Designing a minibinder against an AraC-type DNA-binding protein

Our target was an AraC-type DNA-binding protein from Azospirillaceae, possibly a single domain of it. The site was a mostly helical surface, where hydrophobic side chains and a central histidine lay between positively charged patches.

Target sequence: MSDLAFDNGGAIAPSPCPPHRGGLAPWQLRRVLRMMGNLAGDHGLADLARECGISVGHFSRAFKQSAGMPPHQWLLERRVAQARHLLATSPSPIAEIAQQCGFADQSHLTRVFERITGTTPGRWRRQLPGVVPENEQPPVG

The starting minibinder, 63 residues in three helices: MSPEKRRRLERLLRRAERVAKAGGPDMFERLDRILEQIQELAEGDPEADAALAEVHKAIIRLA

The two are predicted to dock like this:
Amino acid sequence: MSDLAFDNGGAIAPSPCPPHRGGLAPWQLRRVLRMMGNLAGDHGLADLARECGISVGHFSRAFKQSAGMPPHQWLLERRVAQARHLLATSPSPIAEIAQQCGFADQSHLTRVFERITGTTPGRWRRQLPGVVPENEQPPVG
Amino acid sequence: MSPEKRRRLERLLRRAERVAKAGGPDMFERLDRILEQIQELAEGDPEADAALAEVHKAIIRLA
Repeated sequence: MSDLAFDNGGAIAPSPCPPHRGGLAPWQLRRVLRMMGNLAGDHGLADLARECGISVGHFSRAFKQSAGMPPHQWLLERRVAQARHLLATSPSPIAEIAQQCGFADQSHLTRVFERITGTTPGRWRRQLPGVVPENEQPPVG
Repeated sequence: MSPEKRRRLERLLRRAERVAKAGGPDMFERLDRILEQIQELAEGDPEADAALAEVHKAIIRLA
């Protein structure tokens, strides 16, 4: 029927302000990670904080404590991880992979990918065993 | 908010933008420190919450 119709049992968080002051409550973290799992979506900090029922400043601190890194870093690392997966499992052009992962364009993917992994998407793909590189274009720099 | 706090907030916003544009191996750690300073100015202040949201958007786009 729908993945929204799971057995909620009428359960709501015991309070919008649980006593755990150092991080997000489990329901808050679950909701935010689900939202951020849509890698191509717009994940404004205000929207994420609103879904948690807390201020932007509070959300940013609490997310970092629960996830181990700030929200912007988490999202960018997830986008790069998905890009690595697509580079390994499909022959799609790097520009198309960038769009699928939520990057603005190929240059944006390449810049962030290099900052996080230390290499470019094209070089990384060429170094994979069993990858078919026939649709590669010369790297743009 | 006081003129002093607003001026400090504006400096932090400009610094965050410069760090995101320049990048570098410690960009995320430097941005995190700047965001913490904005958060300290701004517990509950709508202007500082808006500034945090703008920095986050800029990081995602510029980094």

At the start, the binder's second helix laid Phe28 against target His72, Gln73 and Leu76, and paired Asp32 and Glu36 with target Lys64. Its third helix ran from target Val56, past His72, to Arg111 and Arg115.

All structures were computer models, and the binding effects were predicted from them rather than measured. Each candidate was made from the best design so far, which I will call the reference.

1. The candidate with G23Q, L31N, L52H and A53W was compared with the reference, and its predicted binding was judged far worse. Binder Leu52 had rested on target Val56, while the other three positions only grazed the target. No reliable pose emerged, so we could not single out a cause.

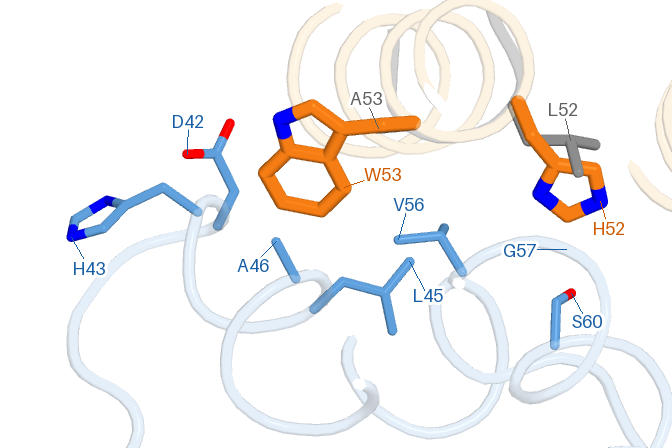
A53W and L52H near target Leu45, Ala46 and Val56, with old side chains in gray, new ones in orange and target residues in blue. Throughout, dashed lines are the polar contacts of just the one model drawn; a bond that most other predictions lack is treated as absent in the text.

2. Under L35F and Q39I, modelled binding was far better. On the binder's second helix, Leu35 had only brushed target His72, whereas Phe35 packed against Leu45, Ser60 and His72. Binder position 39 traded a hydrogen bond to target Ser60 for packing against target Arg61. The larger ring plausibly filled space that leucine had left open, though the two mutations were not separated. This became the reference.

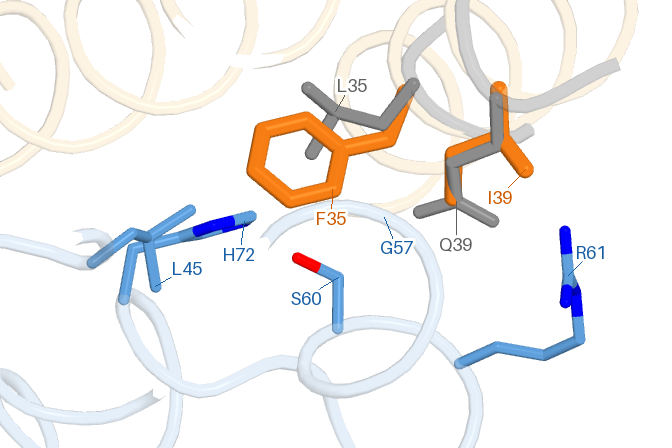
L35F and Q39I with target Leu45, Ser60, Arg61 and His72.

3. E36Y with L52K, set against the reference, left a large predicted advantage to the reference. Binder Glu36 had formed a salt bridge with target Lys64, and binder Leu52 had met target Val56. The candidate could not be placed with confidence. Losing a charge pair or putting a charge beside valine might each have hurt.

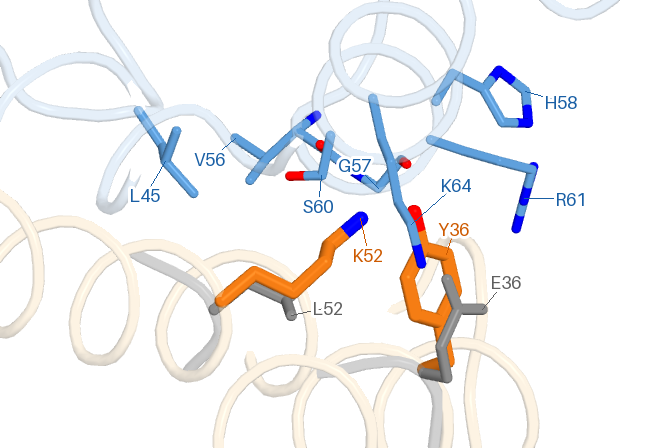
E36Y and L52K, laid onto the earlier pose, near target Val56, Arg61 and Lys64.

4. For M27L with I59W, the computed verdict was strongly destabilizing for binding. Binder Met27 had leaned on target Arg115, and binder Ile59 on target His72. Tryptophan may have been too bulky there, but there was no dependable pose to check.

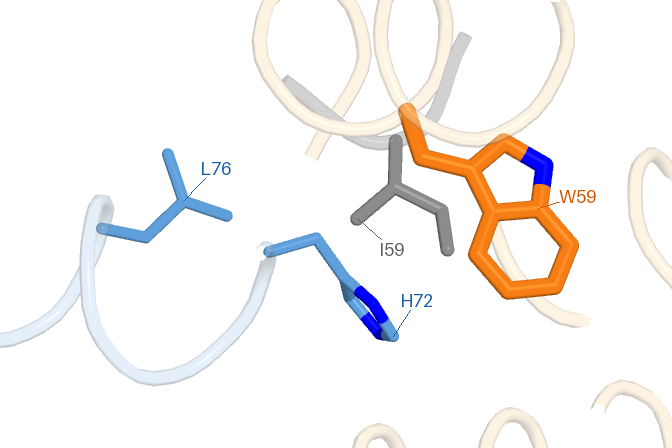
I59W beside target His72 and Leu76.

5. With E36Y, I39F, L52Y and I60N, predicted affinity decreased sharply. The old binder residues had engaged target Lys64, Arg61, Val56 and, in the case of Ile60, the patch of His72, Leu75 and Leu76. Polar asparagine seemed a poor match for those leucines, although the new pose was uncertain and any of the mutations could have contributed.

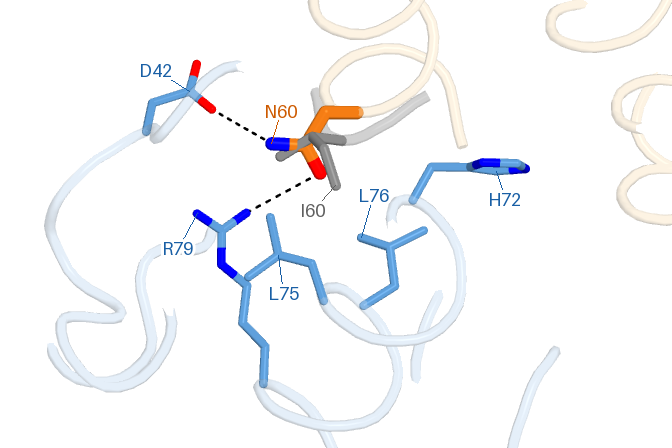
I60N among target His72, Leu75, Leu76 and Arg79.

6. Next came the binder carrying L31E and D49E, which was predicted to underperform the reference by far. Binder Leu31 had skimmed target His72, while binder Asp49 had touched target Val56 and hydrogen-bonded to the Gly57 backbone. With no trustworthy pose, we could only suspect the new charge at 31 or the longer reach at 49.

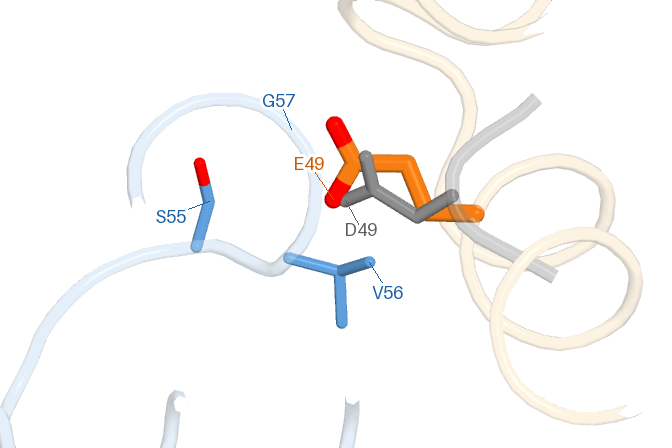
D49E beside target Ser55, Val56 and Gly57.

7. The I60Y and A63G candidate was assessed, and its modelled binding was judged far worse. Binder Ile60 had sat against target His72, Leu75 and Leu76, and the binder's terminal Ala63 had made a backbone hydrogen bond to target Arg115. No clear pose was found; perhaps tyrosine crowded the patch or glycine loosened the chain end.

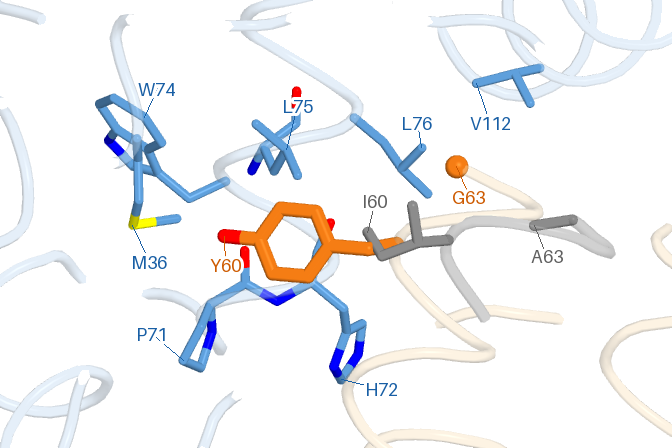
I60Y and A63G, laid onto the earlier pose, near target His72, Leu75, Leu76 and Val112.

8. Under D49V and A63D, expected binding was far worse. Binder Asp49 had hydrogen-bonded to the backbone of target Gly57, which a valine side chain cannot do. Binder Ala63 had reached target Arg115 through its backbone. An acid near that arginine might sound attractive, yet this pair yielded no convincing pose.

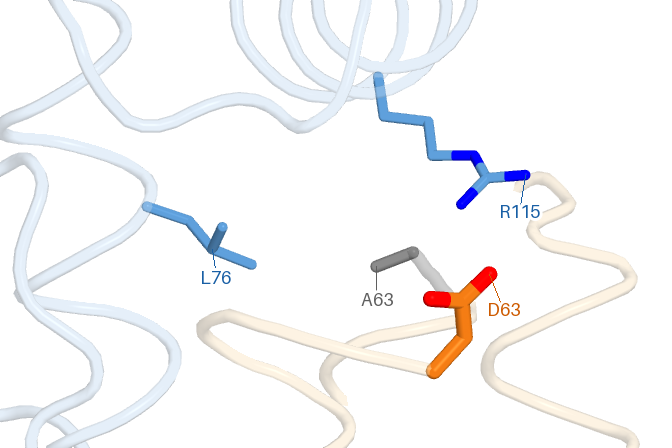
A63D, laid onto the earlier pose, with target Leu76 and Arg115.

9. K21Q, E36P, L52I and I60V against the reference gave the reference a wide predicted lead. Binder Lys21 had hardly met the target, but the other positions had held target Lys64, Val56 and the Leu75 patch. Proline removed an acid and probably disturbed the second helix, though the pose was too uncertain to tell.

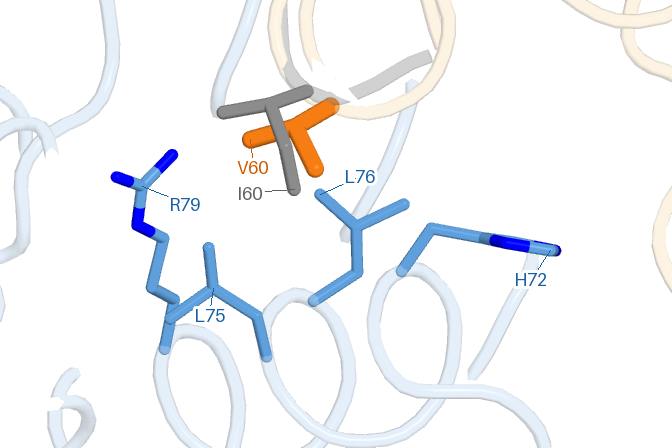
I60V with target His72, Leu75, Leu76 and Arg79.

10. For D32N with R61Q, the prediction was a strong destabilization of binding. Binder Asp32 had paired with target Lys64 and touched Pro70, while the binder's own Arg61 had made a backbone hydrogen bond to target His108. Both mutations removed a charge, which may have mattered, but no reliable pose remained to inspect.

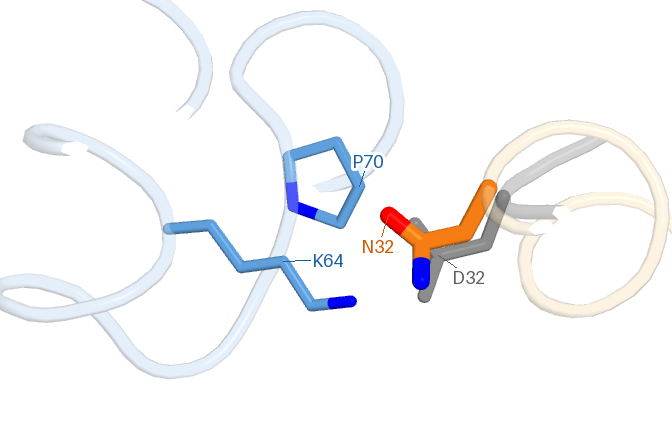
D32N, laid onto the earlier pose, beside target Lys64 and Pro70.

11. With D49K and R61H, computed affinity fell steeply. Binder Asp49 had met target Val56 and Gly57, and binder Arg61 had met target His108; the new contacts could not be established. Glutamate, valine and now lysine at 49 had all appeared in losing candidates, suggesting a preference for the short acid, though none was tried alone.

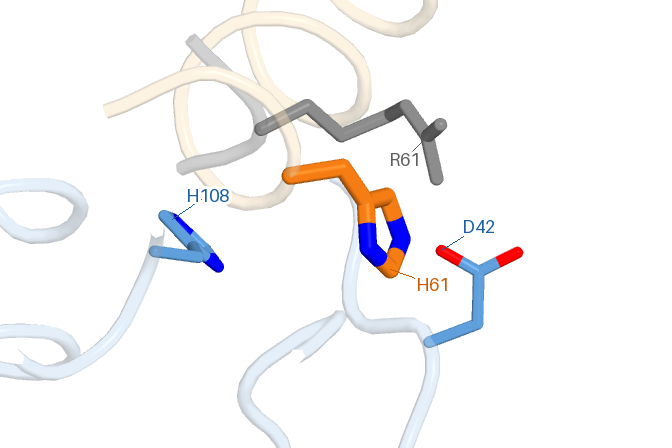
R61H with target Asp42 and His108.

12. The binder carrying H56F and L62Y fell far short of the reference in predicted binding. Binder His56 had nestled among target Leu45, Pro71 and His72 and hydrogen-bonded to the His43 backbone, while the backbone of binder Leu62 had bonded to target Arg111. Phenylalanine lacks histidine's polar nitrogens, one possible reason why no credible pose appeared.

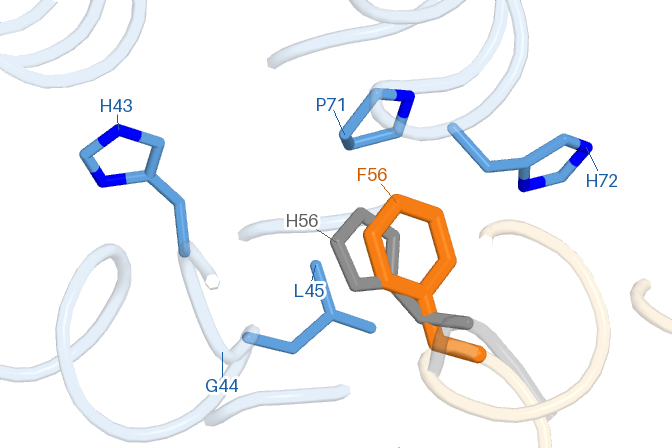
H56F, laid onto the earlier pose, among target His43, Leu45, Pro71 and His72.

13. The E4A and K21L candidate was weighed against the reference, and its predicted binding was judged better. On the binder's first helix, position 4 had no lasting target contact before or after. Binder Lys21 had only grazed target Arg115, whereas Leu21 made a backbone hydrogen bond to it, and binder Glu43 gained a salt bridge with target Arg61. Removing a positive charge near an arginine may have eased the approach. Both mutations were carried forward.

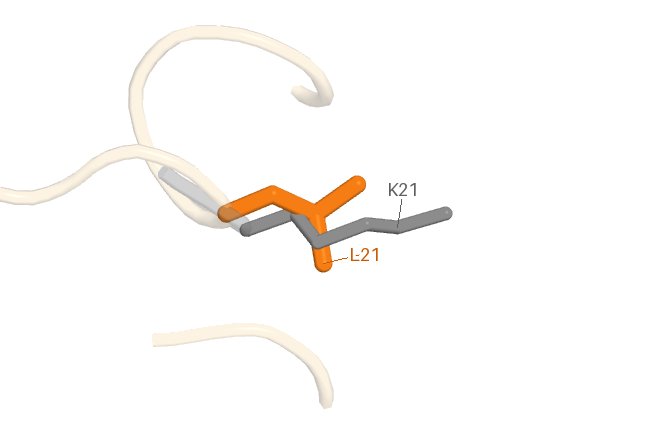
K21L, with no target residue close enough to be drawn.

14. Under F28D and D32N, modelled binding was far worse. Binder Phe28 had spanned target Gln73, Leu76 and Ile116, but aspartate reached only Gln73. Binder Asn32 lost the salt bridge to target Lys64, and binder Glu43 lost its own to target Arg61. New packing by binder Leu31 and Ala53 apparently could not compensate.

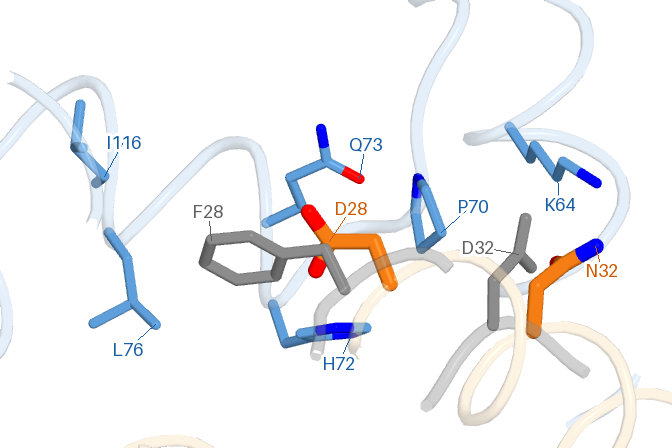
F28D and D32N with target Lys64, Pro70, Gln73, Leu76 and Ile116.

15. F35L, I60V, L62Q and A63I versus the reference ended with a large computed advantage to the reference. Binder Leu35 lost target Leu45 and Ser60 and scarcely reached His72, while binder Val60 lost target Leu76 and the backbone bond to His108. Binder position 62 stayed marginal, and Ile63 exchanged backbone bonds to target Arg111 and Arg115 for contact with Leu76. The smaller side chains at 35 and 60 probably left the interface underfilled.

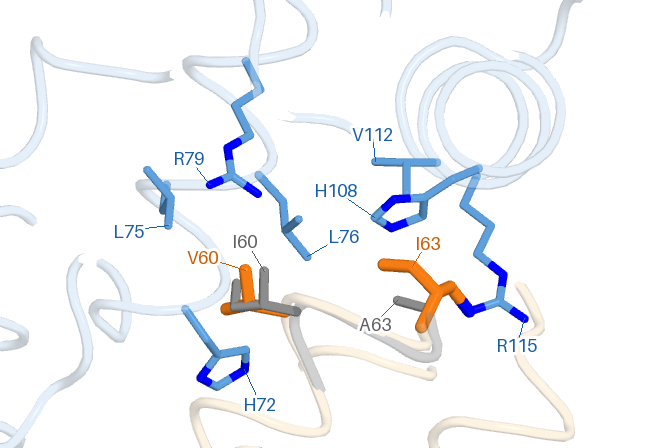
I60V and A63I near target His72, Leu75, Leu76, His108 and Arg115.

16. For L13E, E29R, E40D and A51R, the predicted verdict was stabilizing for binding. Binder positions 13, 29 and 51 had no steady target contact in either form. Binder Glu40 had barely reached target Arg61, but Asp40 formed a salt bridge with it, as did binder Glu36, while Glu43 let go. Binder Ala53 gained target Ala46, and binder Ile39 lost a contact with target Ser60. Better charge pairing was a plausible cause, though not an isolated one. This became the reference.

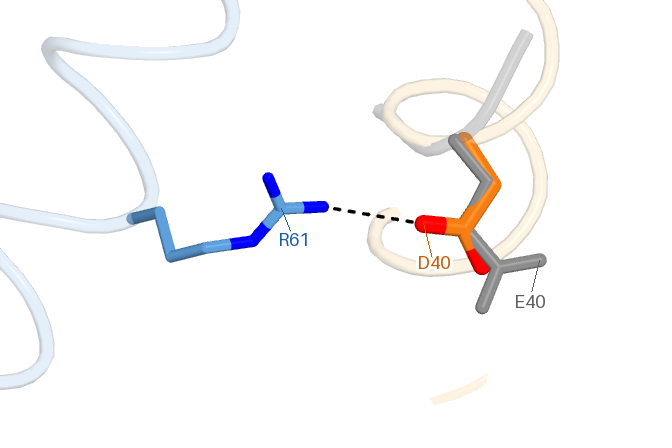
E40D beside target Arg61.

17. With G23E and F28L, expected affinity dropped greatly. Binder loop position 23 merely shifted its glancing contact from target Arg115 to Arg111. Binder Leu28 kept target Gln73 but lost Leu76 and Ile116, and binder Leu21, Phe35 and Ile59 also lost contacts. This suggested that position 28 needed the ring's reach as well as its hydrophobicity.

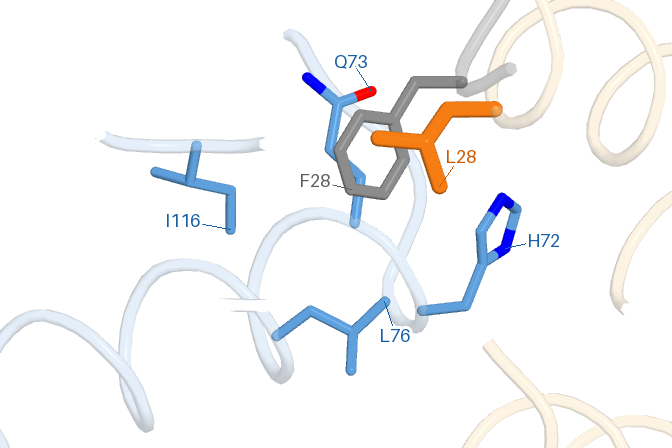
F28L with target His72, Gln73, Leu76 and Ile116.

18. The binder carrying L21K, F35L, I39E and I60S was predicted to underperform the reference. Binder Lys21 lost the bond to target Arg115, Leu35 retained only target His72, and binder Ser60 kept its backbone bond to target His108 but none of the packing. Binder Glu39 gained a hydrogen bond to target Ser60 and a salt bridge with target Arg61, which may have cushioned those losses.

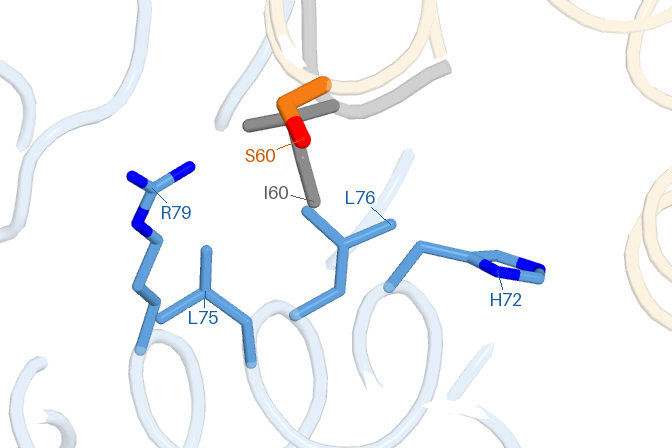
I60S among target His72, Leu75, Leu76 and Arg79.

19. The F28E and L62E candidate was compared with the reference, and its computed binding was judged worse. Binder Glu28 hydrogen-bonded to target His72 and touched Gln73, but gave up Leu76 and Ile116. Binder Glu62 lost the backbone bond to target Arg111, and binder Ala20 and Leu21 lost theirs to target Arg115. The new polar contact seemed too little to repay all this.

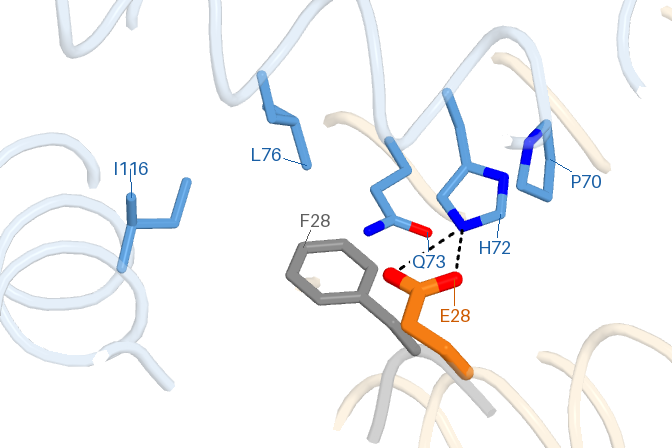
F28E with target His72, Gln73, Leu76 and Ile116.

The best design overall was candidate 16, which carried E4A, L13E, K21L, E29R, L35F, Q39I, E40D and A51R. Its predicted binding was far better than the starting design's, and its interface was modelled with confidence.

Final sequence: MSPAKRRRLERLERRAERVALAGGPDMFRRLDRIFEQIIDLAEGDPEADARLAEVHKAIIRLA

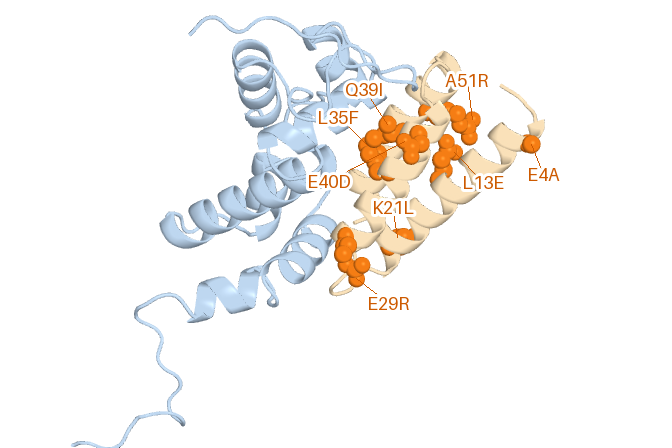
The whole final complex, with the target in pale blue, the binder in pale orange and side chains that differ from the start as orange spheres.

So what did this target want from a binder? Mutations always came in groups, so lessons about single positions remained inferences. In the centre, the predictions favored well-fitted hydrophobic side chains: binder Phe35 against target Leu45 and His72, binder Phe28 reaching target Leu76 and Ile116, and binder Ile60 on target His72, Leu75 and Leu76. Binder His56 and Ile59 completed the packing around target His72, with binder Leu52 on target Val56 and binder Ile39 on target Gly57 and Arg61.

Around that centre, the predictions favored acids at binder positions 32, 36 and 40 facing target Lys64 and Arg61, and a short aspartate at 49 for the target backbone near Gly57. They also favored backbone hydrogen bonds from the ends of the binder's first and third helices to the target's His108, Arg111 and Arg115 region. The changes to avoid, on these predictions, were shrinking or charging the phenylalanines, replacing binder Ile60 with something smaller, bulkier or polar, removing the acids that met target Lys64, and adding bulky rings along the third helix's contact face.